The starting design is a helical minibinder of 89 residues, modelled against dihydroneopterin aldolase from Bacteroidota.

Target sequence: MKKISLVLEGMRFFGHYGYYTEERMLLTELKMDLSLDFKIPDKELLNLEDSLNYETIYKLIQSEMKQPEALLENIAKRVLQTIKGFDSRIENCQLTIYKKVQLGGAIQNVALKFGD

Starting binder sequence: GPSEEEYEAAAAFQKREYERVRRERDPERRDEMIEEALREYLRRAGRDPELLVSALGFIVALFALRGEGDEEAARARLARLIAEVRRLQ

Computed backbone of the complex, before any changes:
Amino acid sequence: MKKISLVLEGMRFFGHYGYYTEERMLLTELKMDLSLDFKIPDKELLNLEDSLNYETIYKLIQSEMKQPEALLENIAKRVLQTIKGFDSRIENCQLTIYKKVQLGGAIQNVALKFGD
Amino acid sequence: GPSEEEYEAAAAFQKREYERVRRERDPERRDEMIEEALREYLRRAGRDPELLVSALGFIVALFALRGEGDEEAARARLARLIAEVRRLQ
């Protein structure tokens, strides 16, 4: 068996996210990057079933992101749990969530990294 | 459902108008700005159900700036505005 990393970069989601009520009431953008590892057979030619369908993974995340949520940590827990439950070959999931902030222009984003 | 571009425009509009209204100190002018922002958002949302659902959060946020956090009042106002905007279209 050989390890491959799947990376989904620059995912954008629009929903009702934020700790403060006014934040959560407004339509808000969150950006995400996902990195995960999975194992493939050590053979010359791979079948489609040997690979991991990234479109399905994206749709699973998209479904989770439809729920309003106050805490980015809770978003990450739900997303990581759903991804790990999708395929037993998945290992080393890391999710980065970017939130755009307004701190007088000194900082553009706050990013939280979640691993498991 | 909305395209990624439509979502982005809606979110940007809501944030920009919320901040404009929040910074207005004259209560009567602020009320006018709230009405204008809501009508324009509804015009942009058209009949898209997902963008219309987000209008409820938008109006609740704007009404909170007036000290009106009552969700029931916000829903009633939104329903009247939707009907009015659709009559003019």

The binder meets the target with its first and third helices. On helix 1, E4 and E8 form salt bridges with target R12, while Y7, E8 and A11 lie against target F14, both on a strand. Y7 and A11 also touch target L27 in a nearby loop, Q14 hydrogen-bonds to the backbone of that leucine, and Y18 rests on target L26. From helix 3, S54, V60 and A61 meet target L27, M25 and L26, respectively. All structures and effects described here come from comparing computed predictions, and none is measured.

The first step, A11->K, is predicted to reduce affinity sharply compared with the starting design. The small alanine sits against target F14 and L27, whereas the lysine variant cannot be placed reliably on the target. A long, charged side chain probably fits poorly in this close, nonpolar space.

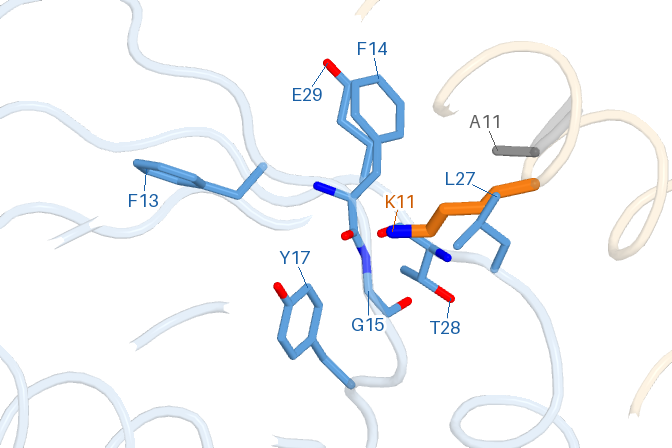
A11->K laid onto the earlier pose near target F14 and L27, with the old side chain gray, the new one orange and target residues blue. Here and below, any dashes link polar atoms that lie close in one sampled model; the description keeps to bonds found in a majority of the models.

Y18->I gives what is likely a much poorer binder. The tyrosine lies on target L26, and with isoleucine the model finds no dependable binding arrangement. Isoleucine is also hydrophobic, so the reach or flat face of the ring may be what matters.

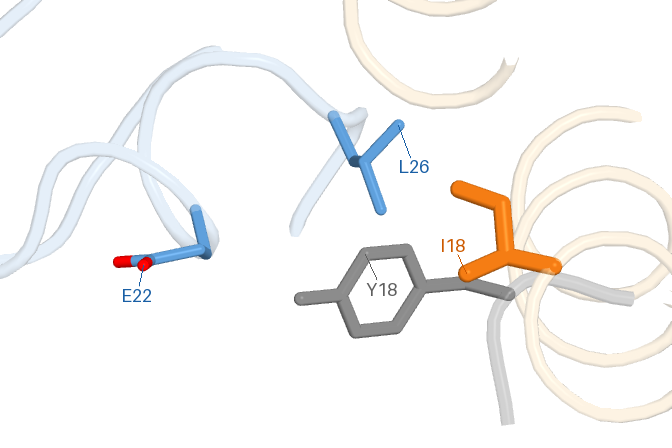
Y18->I beside target E22 and L26.

With K15->R, modelled binding holds steady. The lysine only grazes target L26 and Q102, and the arginine grazes Q102 alone. Neither long, basic side chain engages the target closely, and the starting design remains the running best.

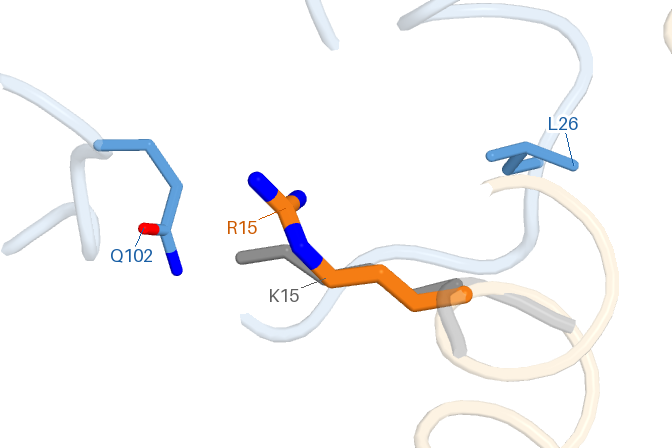
K15->R beside target L26 and Q102.

Following K15->H, the binder is expected to bind more tightly. Where lysine made glancing contact, histidine rests on target L26 and hydrogen-bonds to target T28 and the backbone of L27. A compact ring with polar atoms seems well matched to a loop offering both a leucine and hydrogen-bond partners. H15 is carried forward.

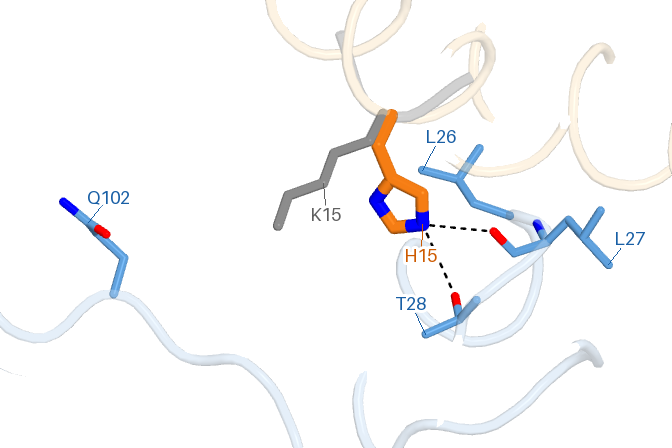
K15->H beside target L26, L27, T28 and Q102.

E4->Q + Y7->E + A11->D + L51->P presumably makes the binder far inferior to the running best. No reliable complex emerges. Acidic groups replace the tyrosine and alanine that cover target F14, the charge facing target R12 is removed, and proline enters helix 3. Any of these could be responsible.

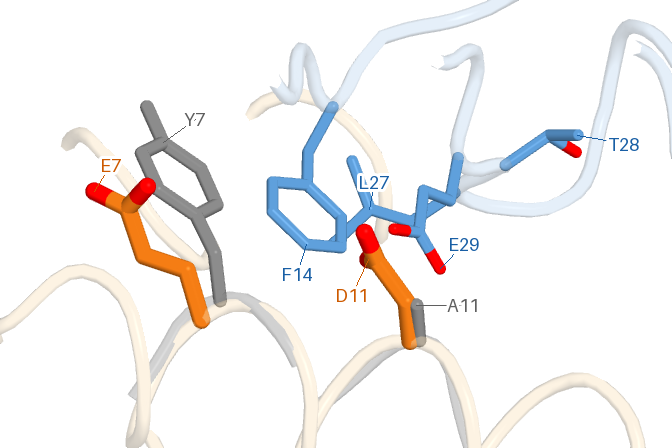
A11->D and Y7->E laid onto the earlier pose near target F14 and L27.

The E4->A + A11->S + L51->F + V60->S variant is predicted to bind about as well as the running best. S11 keeps the alanine's contacts with target F14 and L27 and adds a hydrogen bond to the L27 backbone. However, A4 largely lets go of target R12, and binder S54 loses its contact with L27. S60 still meets target M25, and position 51 stays marginal. Gains and losses may cancel, and the set is not retained.

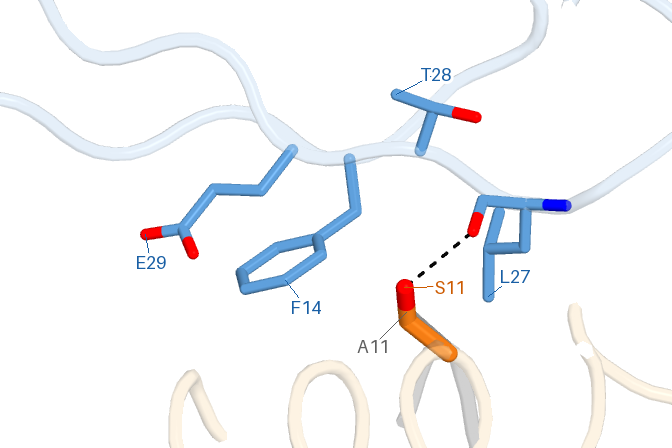
A11->S beside target F14, L27, T28 and E29.

E50->W + G57->F is predicted to preserve affinity. Both positions previously contribute little contact. Now W50 reaches target H16 and K66, and F57 meets target H16, M25 and P68. Binder F58 settles on target L26, while S54 trades its L27 contact for a hydrogen bond to H16. The added contacts do not explain the unchanged outcome, and neither substitution is kept.

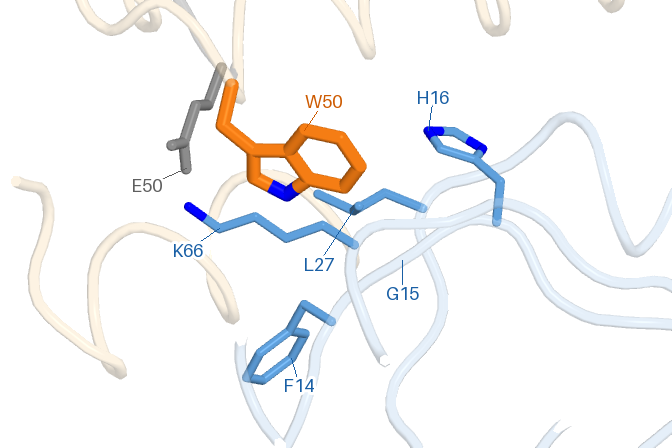
E50->W near target H16 and K66.

E8->K + L51->V + S54->A + F58->I yields a likely much poorer binder, whose position on the target is uncertain. Lysine puts a positive charge where E8 paired with target R12, making repulsion a plausible cause. The helix 3 substitutions also alter side chains near target M25, L26 and L27, so the charge reversal is not isolated.

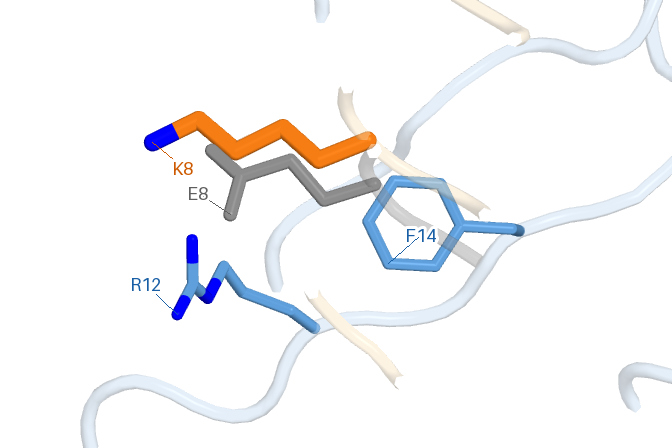
E8->K beside target R12 and F14.

With E4->D + Y7->L, modelled binding rises. The shorter D4 lies against target F14 instead of R12, and L7 keeps the tyrosine's contact with F14. Binder E8 gains a salt bridge to target K100, although it also nears the like-charged target E29. Binder A61 again meets target L26, and A11 loses contact with F14. The smaller side chains may let helix 1 seat more favorably, and both are carried forward.

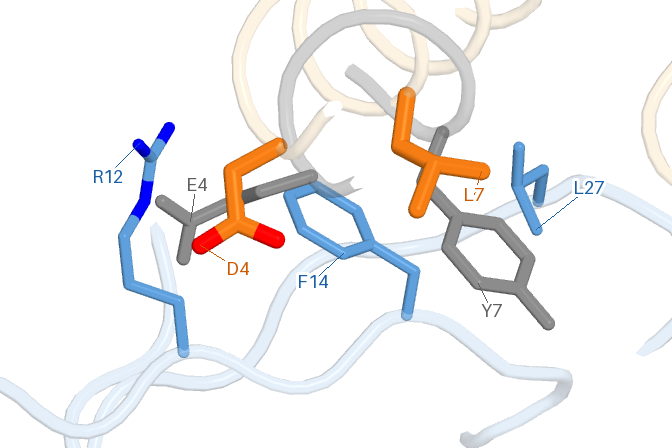
E4->D and Y7->L beside target R12, F14 and L27.

After D4->N + L7->E + E8->Q + A10->H, the binder is expected to bind far less tightly. The model no longer docks it convincingly. Glutamine cannot reproduce the salt bridges from E8 to target R12 and K100, and glutamate again replaces a hydrophobic side chain on target F14. Both are plausible costs, though inseparable from the other substitutions.

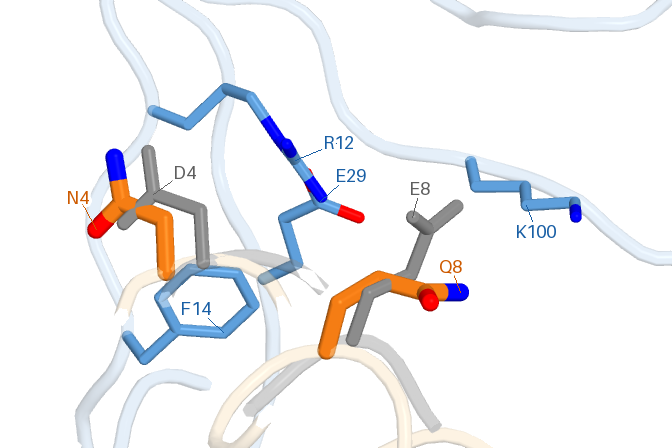
E8->Q and D4->N near target R12, F14, E29 and K100.

A11->F + S54->T presumably leaves the binder far inferior to the running best. Alanine touched target L27, whereas F11 spreads across target F14, L27, T28 and E29. T54 engages target H16 and L27, and binder Q14 gains contact with target L26. Yet D4 leaves target F14, and E8 moves away from target E29 and loses its salt bridge to K100. The bulky ring may wedge the start of helix 1 out of position.

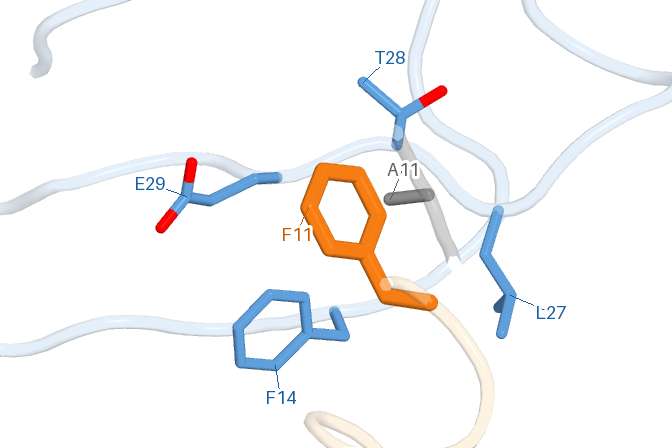
A11->F beside target F14, L27, T28 and E29.

The G57->F + A61->T variant is a weaker binder than the running best in the prediction. F57 meets target H16 and M25, T61 adds M25 to the alanine's contact with target L26, and binder F58 also touches L26. Meanwhile, the salt bridge from E8 to target K100 disappears. Extra bulk on helix 3 may shift the binder at the expense of helix 1.

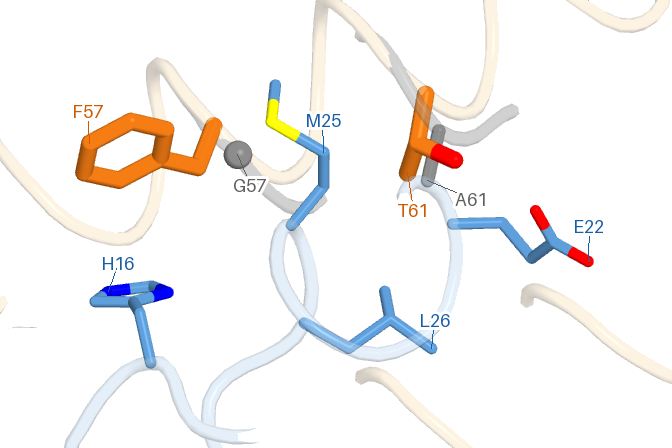
A61->T and G57->F beside target H16, M25 and L26.

L7->Y + E8->K + A11->T + S54->W is predicted to reduce affinity greatly. No trustworthy arrangement is found. Y7 was tolerated in the starting design, so more likely causes are the positive charge facing target R12 and K100, or crowding of target L27 by T11 and W54.

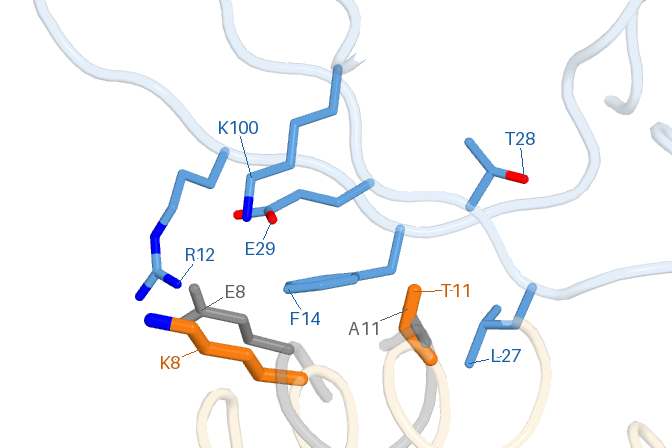
E8->K and A11->T near target R12, F14, L27 and K100.

E8->L + Q14->M + H15->W + S54->Y likely makes a far poorer binder. Its placement becomes uncertain. The set removes the acid that pairs with target R12 and K100 and replaces both side chains that hydrogen-bond to the target L27 backbone. Added hydrophobic surface apparently cannot substitute for these polar interactions.

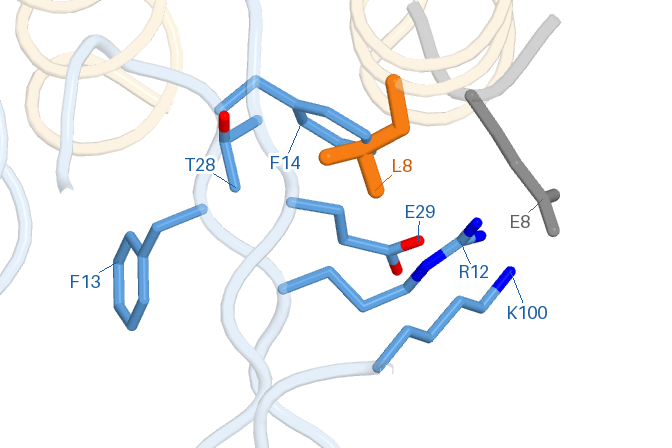
E8->L laid onto the earlier pose near target R12, F14 and K100.

With Q14->Y, modelled binding drops. The tyrosine lies against target L27 but gives up the glutamine's hydrogen bond to its backbone, and binder F58 takes over from A61 on target L26. This single substitution suggests that the backbone bond is worth more here than aromatic contact.

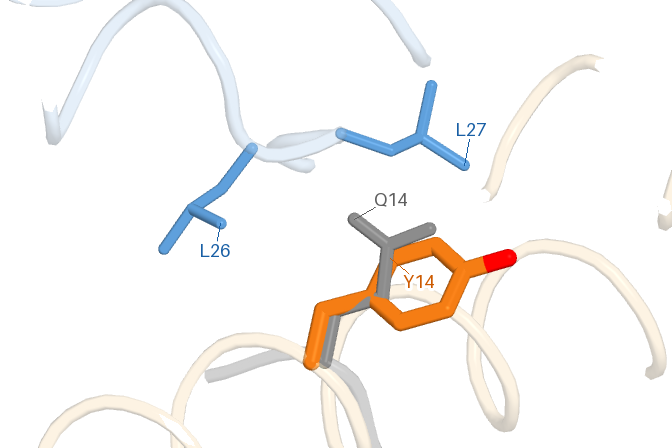
Q14->Y beside target L26 and L27.

Following A11->S + E19->R + V60->R + A64->R, the binder is expected to bind more tightly. Serine keeps the contact with target L27 and adds a hydrogen bond to its backbone with little extra bulk. R60 preserves the valine's contact with target M25, and R64 newly reaches M25, plausibly through its long aliphatic stem. Position 19 has no steady partner before or after. A11->S also appeared in an earlier neutral set, so it cannot be credited alone. All four are carried forward.

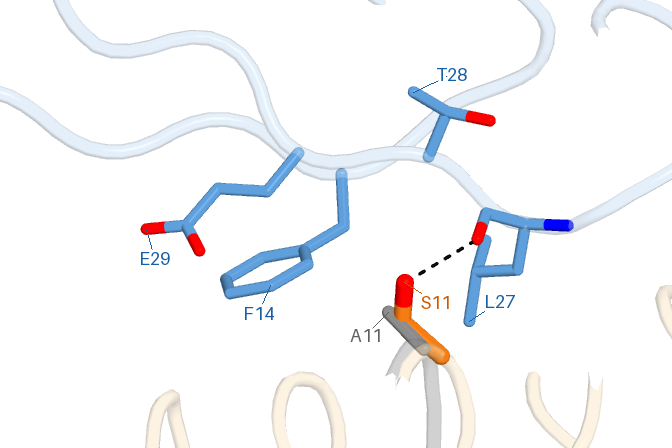
A11->S beside target F14, L27, T28 and E29.

H15->Y + S54->A presumably makes the binder superior to the running best. Y15 loses the histidine's hydrogen bond to the target L27 backbone, but keeps the bond to T28 and lies across target L26, T28, Q102 and L103. Binder Y18 now also touches L103, and binder R19 and R22 hydrogen-bond to the backbones of Q102 and L103, respectively. A54 meets L27 as the serine did. The longer ring probably helps engage this second loop, although the substitutions are not separated. Both are kept.

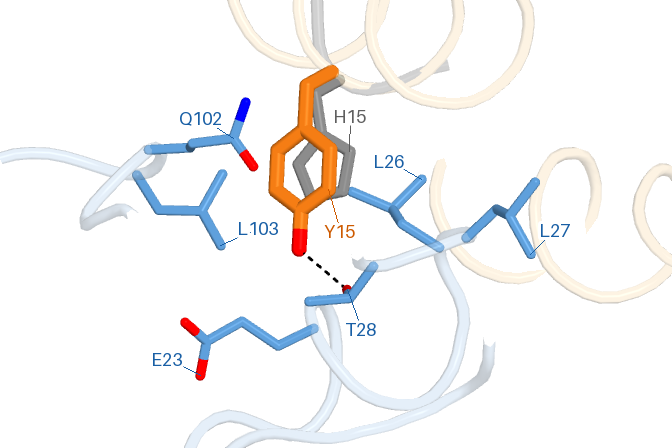
H15->Y beside target L26, T28, Q102 and L103.

The resulting design is the overall best, with a confidently modelled interface and predicted binding far better than that of the start. It carries E4->D + Y7->L + A11->S + K15->Y + E19->R + S54->A + V60->R + A64->R.

Final binder sequence: GPSDEELEAASAFQYREYRRVRRERDPERRDEMIEEALREYLRRAGRDPELLVAALGFIRALFRLRGEGDEEAARARLARLIAEVRRLQ

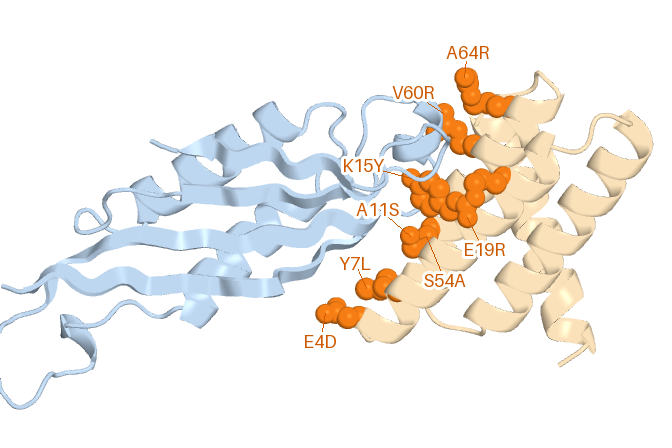
The final complex, with the target pale blue, the binder pale orange and side chains that differ from the start shown as orange spheres.

For this target, the predictions favor a binder that grips the loop at L26 and L27 through both hydrophobic contact and backbone hydrogen bonds. On helix 1, this means a small residue at position 11, glutamine at 14, a ring able to hydrogen-bond at 15, and tyrosine at 18. Toward the target strand, they favor a hydrophobic residue at 7 and a short acid at 4 against target F14, with glutamate at 8 facing target R12. Binder R19 and R22 extend the interface to the backbone of target Q102 and L103. On helix 3, the favored design has alanines at 54 and 61 and phenylalanine at 58 against the target leucines, while arginines at 60 and 64 cover target M25. R64 also touches target T21 and forms a salt bridge with target E22.

The predictions argue most directly against lysine at binder position 11, tyrosine at 14 and isoleucine at 18. Combined substitutions also caution against bulk at 11, acid at 7 and loss of the acid at 8. Large aromatic residues at 50 and 57 add contact without a predicted benefit.